# Minibinder variants against a bacterial HEPN domain-containing protein

The target was a HEPN domain-containing protein from bacteria.

Target sequence: MNNFSKTVEEIILKDSHYKQAAYYFVLAALEYAQKKVEKYHHITGQELLEGIKEYALNEFGPTVYDVFKYWGINSSEDFGNIVFNMVDCGLMGKTEEDSLEDFKGGYDFKKVFVDEYKMKIEG

Starting binder sequence: PSEKEKKLIKETEKKIKKLAEEAAKYSKDFANEVLKQLKEFSKEAPKADSLVAVIRKTRDKLVKVIEKYGKLHPKMAKQFLYLKRFIIVVLAV

This is the structural model for those sequences.
Amino acid sequence: MNNFSKTVEEIILKDSHYKQAAYYFVLAALEYAQKKVEKYHHITGQELLEGIKEYALNEFGPTVYDVFKYWGINSSEDFGNIVFNMVDCGLMGKTEEDSLEDFKGGYDFKKVFVDEYKMKIEG
Amino acid sequence: PSEKEKKLIKETEKKIKKLAEEAAKYSKDFANEVLKQLKEFSKEAPKADSLVAVIRKTRDKLVKVIEKYGKLHPKMAKQFLYLKRFIIVVLAV
Repeated sequence: MNNFSKTVEEIILKDSHYKQAAYYFVLAALEYAQKKVEKYHHITGQELLEGIKEYALNEFGPTVYDVFKYWGINSSEDFGNIVFNMVDCGLMGKTEEDSLEDFKGGYDFKKVFVDEYKMKIEG
Repeated sequence: PSEKEKKLIKETEKKIKKLAEEAAKYSKDFANEVLKQLKEFSKEAPKADSLVAVIRKTRDKLVKVIEKYGKLHPKMAKQFLYLKRFIIVVLAV
């Protein structure tokens, strides 16, 4: 039985802002970020946000901005909401240091996923 | 169609339009084939017994269009992989 999918469906019944695929994505990005920073248990919200940026660009390239909009993700705070939705239902652990505030004031999605991406491939 | 279905149709059309815009960066023919699929979707979806089935059919056709034009632009293979991932993800039902 796929308990993750079942639990995410229950989350979406309570909070319909984000598509199921967004939850799978954040979990994969967490795994990616943990490997990158070589930590065994906890990474910070900032480390996760940087890992998400890199992982998303690797997976979706120039389409990241539009994929995120489809998933309901318009700012870094939305990643915080997704993370804490998973924490609240037991899919993810957190420490006392974890806060939704860690996800506020992250990078500008259009700047990073559209503008800076164009500069990279045009260069 | 229900209000939910009308919204899903509009959202689907918007995603296909976005693909057409991206396709135009590579060739007019690519963009025109994507727009052809948009037109067929827009005709079929409002009267369909299963909107999900129409979306899946349209997605599969768009994947084939992307693969066709990817073969014509082999130096841009990664960009076409991204377009394919995009349409698969945003039209997932």

All structures and binding outcomes described here were computed, and none was measured.

## Aspartate in place of Phe86

With aspartate in place of the binder's Phe86, predicted affinity sank below that of the starting design, which remained the running best. The mutation traded an aromatic ring on helix 4 for a small acid, but neither design could be placed reliably on the target, so no contact explained the drop.

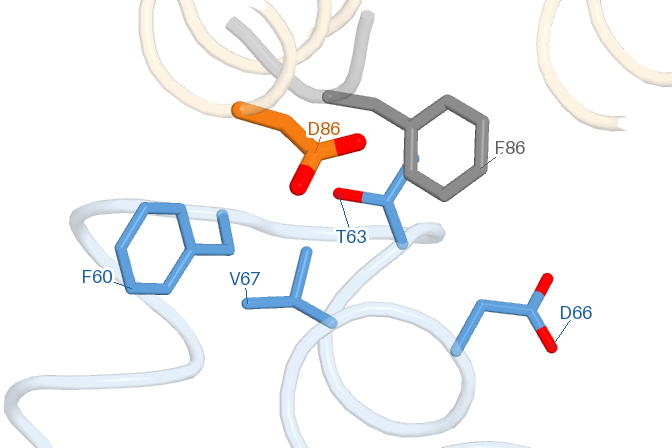
Aspartate in place of Phe86, with the old side chain gray, the new one orange, and target residues Phe60, Thr63, Asp66 and Val67 blue. Each close-up shows one of several predicted models, with close polar atoms joined by dashes; the text follows the consensus of the predictions, so the two can differ.

## Tryptophan in place of Tyr82

When tryptophan replaced Tyr82 on the binder's helix 4, predicted affinity roughly held, and tyrosine was retained. The binding mode was still uncertain, so the tie said little about how either ring fitted.

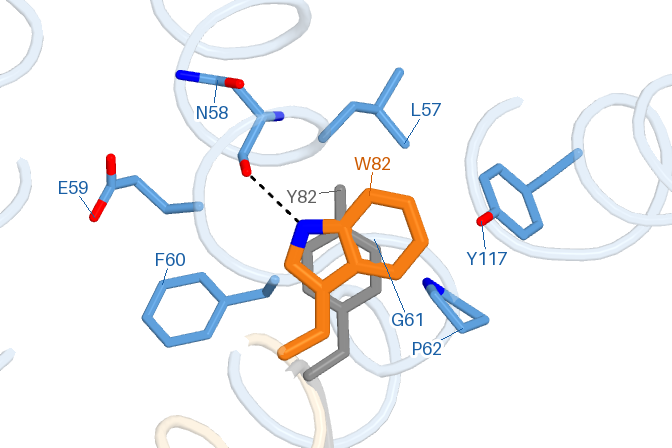
Tryptophan in place of Tyr82, with target residues Leu57 through Pro62 and Tyr117.

## Glycine in place of Lys14 and arginine in place of Lys18

After glycine replaced Lys14 and arginine replaced Lys18 on helix 1, the binder was predicted to bind more tightly, and this candidate became the running best. A well-defined complex now emerged, with Arg18 lying against the target's Asp66 in a salt bridge, while Gly14 had no consistent partner. The charge pairing was a plausible contributor, but neither mutation was tested alone.

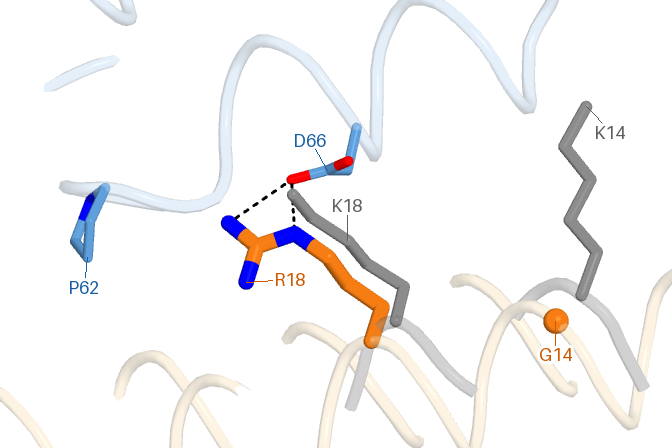
Glycine in place of Lys14 and arginine in place of Lys18, with target residues Pro62 and Asp66.

## Alanine in place of Lys15

The candidate with alanine in place of Lys15 rose above the running best in predicted affinity and was carried forward. The lysine, on helix 1, had rested against the target's Tyr70. Alanine kept that contact and added a hydrogen bond from its own backbone, while the binder's Val90 reached the target's Val67. Shedding a long, charged side chain may have let the surfaces settle closer.

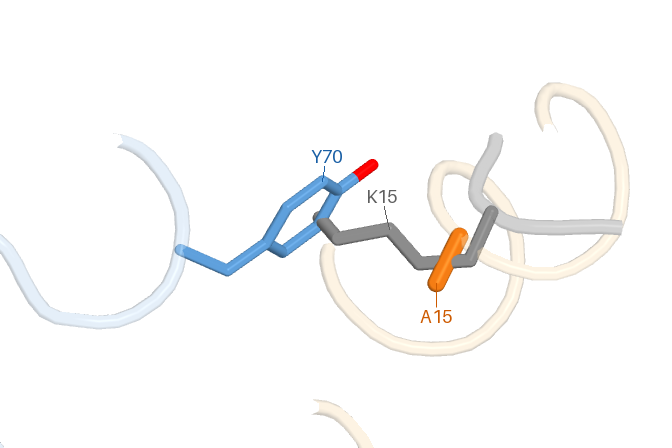
Alanine in place of Lys15, with the target's Tyr70.

## Tryptophan in place of Val90

When tryptophan went into the binder in place of Val90, predicted affinity fell sharply, and valine stayed. From helix 4, valine had met the target's Val67 and Tyr70, whereas the candidate had no dependable placement at all. The indole was probably too large for that space.

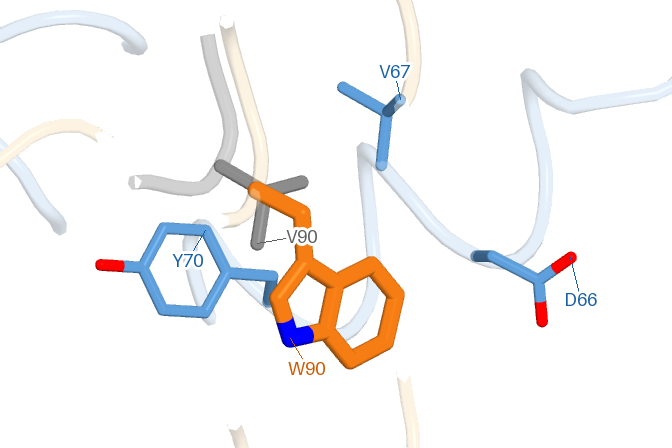
Tryptophan in place of Val90, with target residues Asp66, Val67 and Tyr70.

## Histidine in place of Phe86

With histidine in place of Phe86, the binder was expected to bind far more loosely, and the mutation was dropped. Phenylalanine had lain across the target's Thr63, Asp66, Val67 and Tyr70, and without it the binding mode became uncertain. A smaller, more polar ring was presumably a poor cover for this helical face.

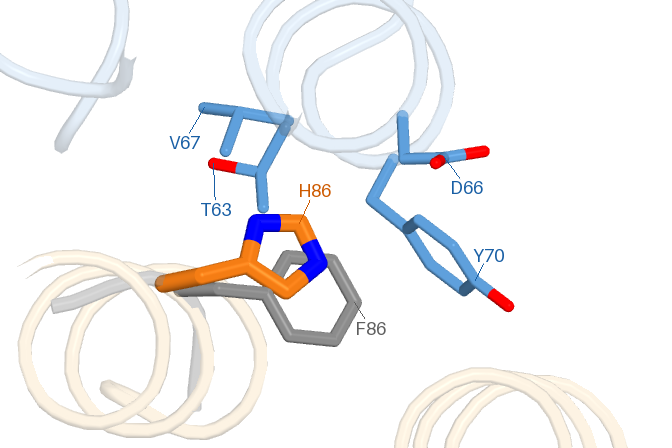
Histidine in place of Phe86, laid onto the earlier design's pose, with target residues Thr63, Asp66, Val67 and Tyr70.

## Alanine in place of Val89

Alanine in place of Val89 lifted predicted affinity far above the running best, and this candidate took over. Valine, on helix 4, had touched the target's Phe60, Val67 and Trp71. Alanine gave up Val67 but kept the aromatic contacts, and its backbone formed a hydrogen bond to Trp71. The smaller side chain probably let the helix approach more closely, outweighing the loss of a hydrogen bond from the binder's Tyr82 to the backbone of the target's Asn58.

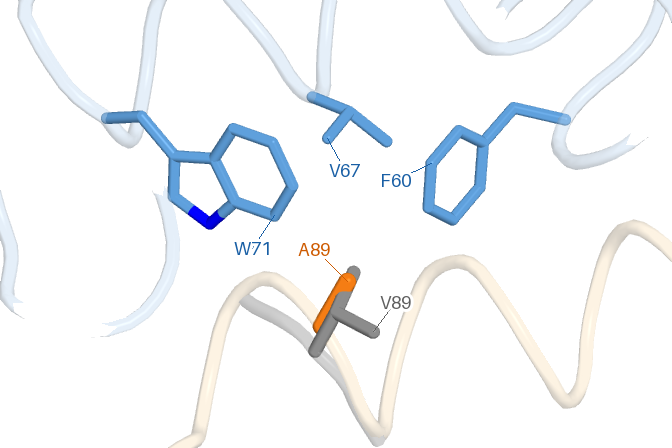
Alanine in place of Val89, with target residues Phe60, Val67 and Trp71.

## Histidine in place of Tyr82

When histidine replaced the binder's Tyr82, computed affinity fell, and tyrosine was kept. Tyrosine had covered the target's Glu59, Phe60, Gly61 and Pro62, where a helix ran into a loop. Histidine made a hydrogen bond to the backbone of the target's Asn58 but lost Glu59, suggesting that broad coverage was worth more here than a polar link.

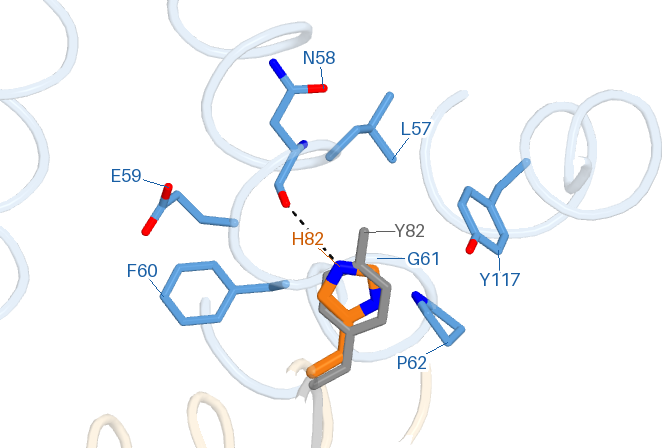
Histidine in place of Tyr82, with target residues Leu57 through Pro62 and Tyr117.

## Tryptophan in place of Ala89

After tryptophan replaced Ala89, the binder was predicted to bind much more weakly, so alanine stayed. Tryptophan preserved the contacts with the target's Phe60 and Trp71, including the backbone hydrogen bond, and also reached its Ala21 and Tyr24. The contacts alone did not explain the loss, though accommodating so much bulk may have strained the fit.

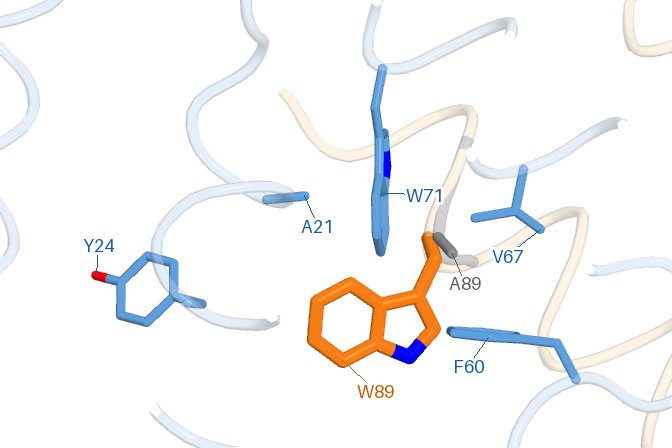
Tryptophan in place of Ala89, with target residues Ala21, Tyr24, Phe60, Val67 and Trp71.

## Lysine in place of Glu11 and tyrosine in place of Phe86

The candidate with lysine in place of Glu11 and tyrosine in place of Phe86 sank far below the running best in modelled affinity, and neither mutation was kept. Glu11, on helix 1, had formed a salt bridge with the target's Lys19; lysine, unable to pair with a like charge, lay against the target's Tyr70 instead. Tyr86 retained the target's Thr63 and Asp66 but lost Tyr70. The binder's Gly14 also lost a backbone hydrogen bond it had by then made to Tyr70, while Ala89 gained the target's Val67. Either mutation, or both, could have been responsible.

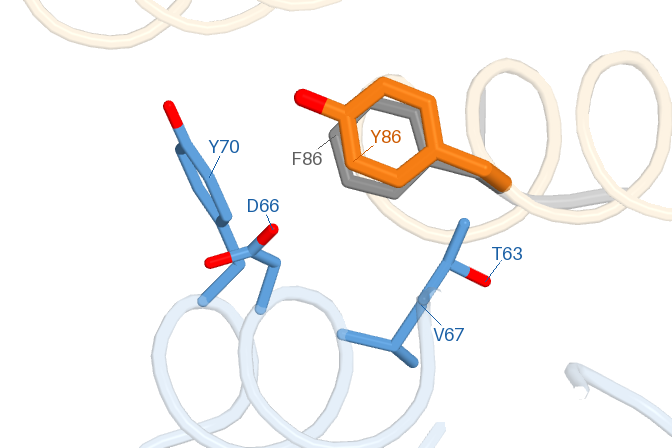
Tyrosine in place of Phe86, with target residues Thr63, Asp66, Val67 and Tyr70.

## Glutamine in place of Phe86

Putting glutamine in place of the binder's Phe86 lowered predicted affinity steeply, and the running best stood. Glutamine touched the target's Thr63 and Val67 but not Asp66 or Tyr70, and the binder's Arg18 no longer packed against Asp66. A new hydrogen bond from the binder's Arg85 to the backbone of the target's Asn58 did not compensate. Together with aspartate and histidine, this pointed to a preference for a nonpolar ring.

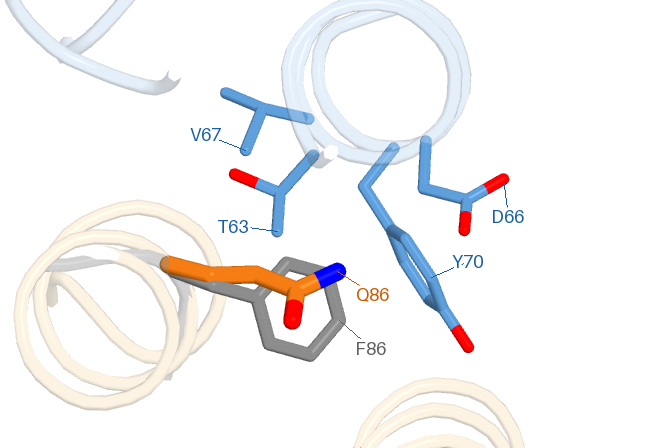
Glutamine in place of Phe86, with target residues Thr63, Asp66, Val67 and Tyr70.

## Arginine in place of Lys61

After arginine replaced Lys61, the binder was expected to bind about as before, and the mutation was not adopted. It conserved the charge at a helix 3 position where neither side chain engaged the target consistently.

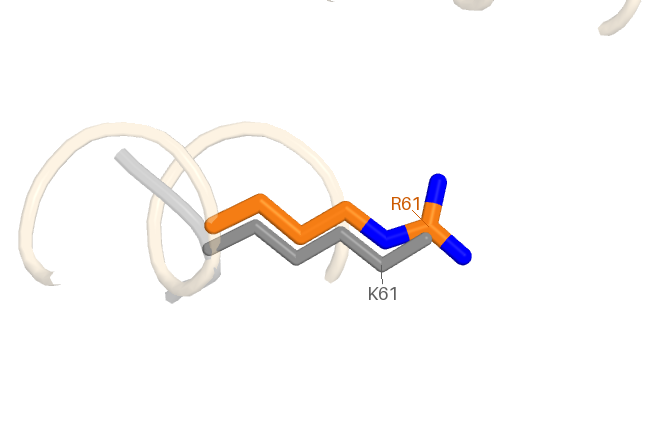
Arginine in place of Lys61, with no target residue near enough to be drawn.

## Histidine in place of Arg85

With histidine in place of Arg85, the candidate's predicted affinity dropped below the running best, and arginine remained. From helix 4, arginine had lain along the target's Glu59 and Phe60 and hydrogen-bonded to the Glu59 backbone. Histidine kept that bond and the Phe60 contact but no longer packed against Glu59. Arginine's length, and perhaps its positive charge beside an acid, seemed to matter.

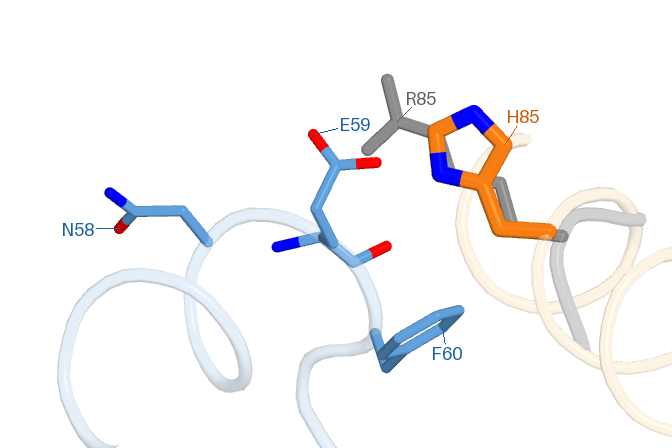
Histidine in place of Arg85, with target residues Asn58, Glu59 and Phe60.

## Lysine in place of Met76

When lysine replaced Met76 in a binder loop, computed affinity stayed about level, and methionine was kept. Methionine had made no lasting target contact. Lysine hydrogen-bonded to the backbone of the target's Gly123, and the binder's Tyr82 regained its bond to the backbone of the target's Asn58. Gly123 ended the chain, where mobility and exposure to water may have made a hydrogen bond worth little.

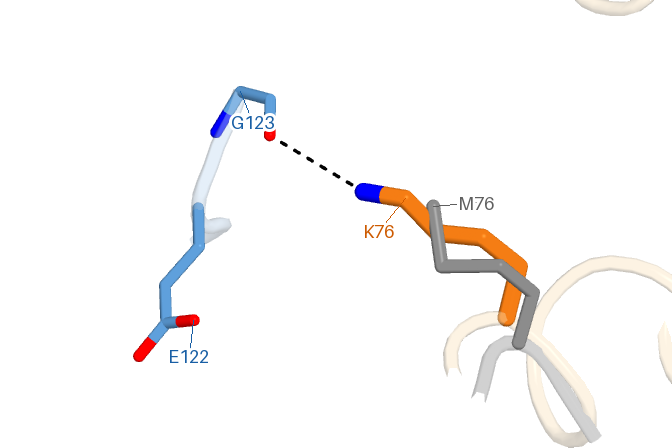
Lysine in place of Met76, with target residues Glu122 and Gly123.

## Threonine in place of Tyr82

With threonine in place of Tyr82, the binder was predicted to bind far more loosely, and the candidate was set aside. Threonine still met the target's Glu59, Phe60 and Gly61 but missed Pro62. Across the interface, the binder's Glu11 traded its salt bridge with the target's Lys19 for packing and a backbone hydrogen bond with Tyr70, while the binder's Gly14 and Phe86 lost their hold on that tyrosine. The binder's Arg18 gained a hydrogen bond to the Pro62 backbone. Such scattered changes suggested that the large ring helped set the whole binder's orientation.

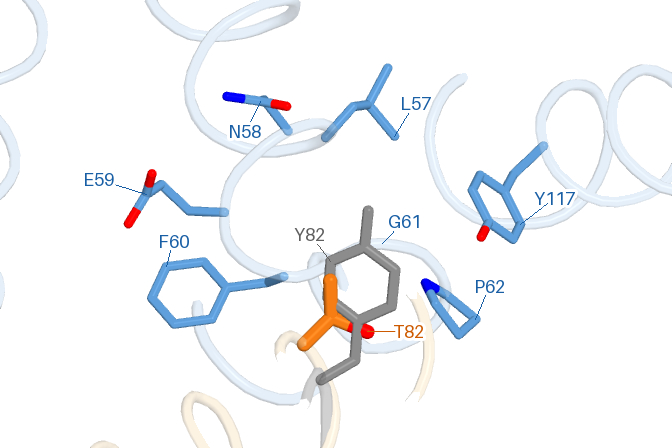
Threonine in place of Tyr82, with target residues Leu57 through Pro62 and Tyr117.

## Glutamate in place of Ala89

The modelled affinity of the candidate with glutamate in place of Ala89 fell far below the running best, and alanine was retained. Glutamate touched and hydrogen-bonded to the target's Trp71, but alanine's backbone bond and its contact with the target's Phe60 were gone. The binder's Arg85 stopped packing against the target's Glu59, although Tyr82 recovered its bond to the backbone of the target's Asn58. Burying a carboxylate among aromatic rings was probably costly.

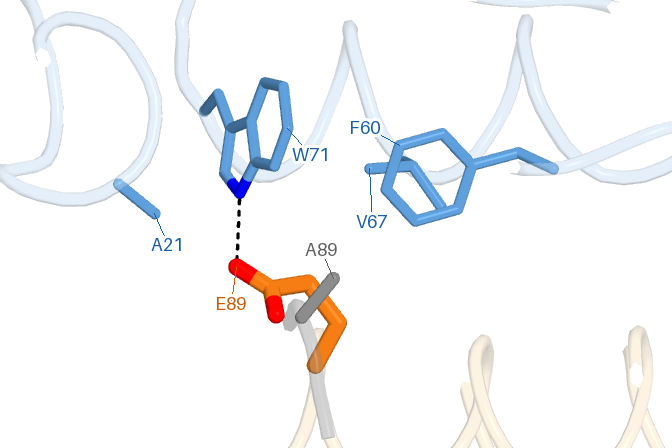
Glutamate in place of Ala89, with target residues Ala21, Phe60, Val67 and Trp71.

## Phenylalanine in place of Val90

When phenylalanine took the place of the binder's Val90, predicted affinity fell a long way, and valine stayed. Phenylalanine lost the target's Val67, kept Tyr70 and added a backbone hydrogen bond to it. On the binder's helix 1, Glu11 now touched Tyr70, but Gly14 and Ala15 lost their backbone bonds to it and Ala15 its packing. Like tryptophan, the ring seemed too bulky, here apparently disturbing the neighboring helix.

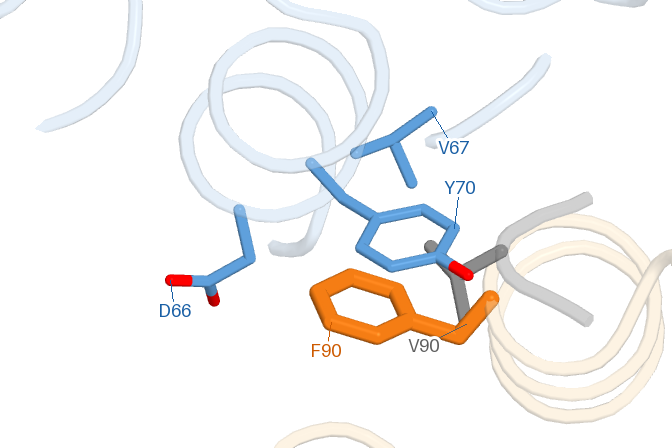
Phenylalanine in place of Val90, with target residues Asp66, Val67 and Tyr70.

## Serine in place of Ala15

After serine replaced Ala15, the binder was expected to bind more loosely, and alanine was kept. Both residues lay against the target's Tyr70 and made the same backbone hydrogen bond, so the contacts offered no explanation. A methyl group may suit an aromatic neighbor better, and alanine also favors a helix more than serine does.

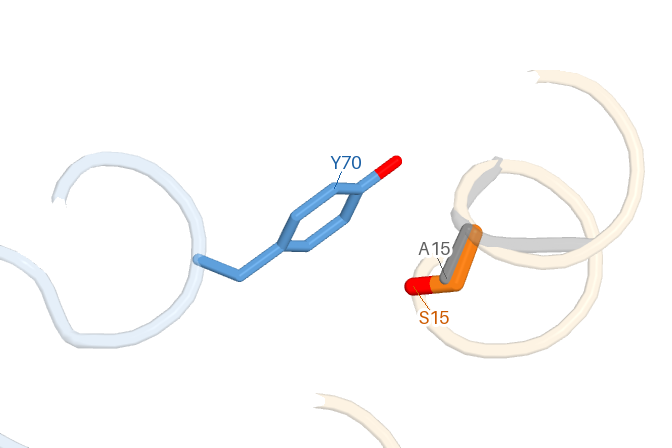
Serine in place of Ala15, with the target's Tyr70.

## Glutamine in place of Arg85

With glutamine in place of the binder's Arg85, predicted affinity sank below the running best, and the mutation was left out. Glutamine kept the target's Phe60 but lost both the packing against Glu59 and the hydrogen bond to its backbone. As with histidine, a shorter side chain without a full positive charge appeared to serve this site less well.

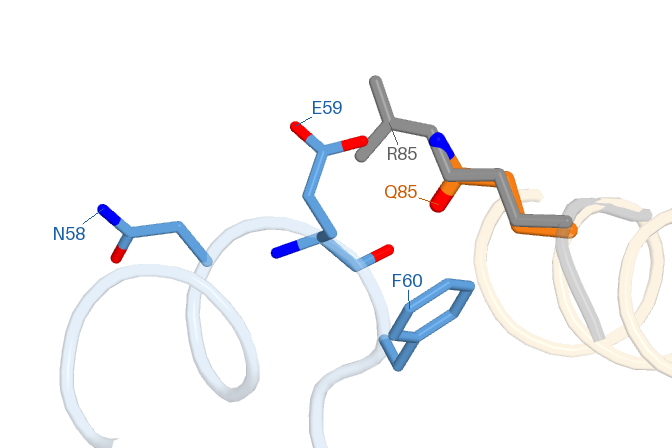
Glutamine in place of Arg85, with target residues Asn58, Glu59 and Phe60.

## The design with Gly14, Ala15, Arg18 and Ala89

The best design overall carried glycine in place of Lys14, alanine in place of Lys15, arginine in place of Lys18 and alanine in place of Val89. It was predicted to bind far better than the start, with a confidently modelled interface.

Final binder sequence: PSEKEKKLIKETEGAIKRLAEEAAKYSKDFANEVLKQLKEFSKEAPKADSLVAVIRKTRDKLVKVIEKYGKLHPKMAKQFLYLKRFIIAVLAV

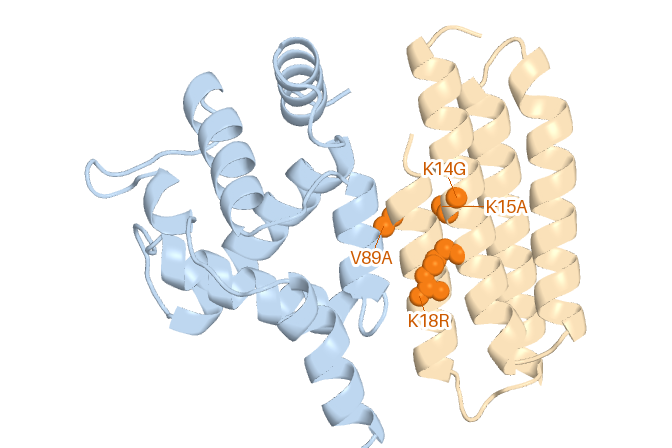
The whole final complex, with the target pale blue, the binder pale orange and the side chains that differ from the start as orange spheres.

## What this target wanted from a binder

The predictions favored an interface carried by the binder's helices 1 and 4. On helix 4, they preferred a large aromatic, tyrosine, at position 82 over the target's Glu59 to Pro62, and a long, positive arginine at 85 beside the target's Glu59 and Phe60. Position 86 did best with phenylalanine across the target's Thr63, Asp66 and Tyr70. The next turn called for small nonpolar residues: alanine at 89 against the target's Phe60 and Trp71, and valine at 90 against its Val67 and Tyr70.

On helix 1, the predictions favored alanine at 15, whose backbone, like that of Gly14, bonded to the target's Tyr70. Glu11 and Arg18 flanked them with salt bridges to the target's Lys19 and Asp66, although positions 11, 14 and 18 were never varied alone.

The changes to avoid in the binder, by these predictions, were smaller side chains at 82 or 85, polar ones at 86, added bulk or an acid at 89, aromatic rings at 90, and lysine or serine at 15. Extra contacts were no guarantee of tighter predicted binding, and the largest gain came from making a side chain smaller.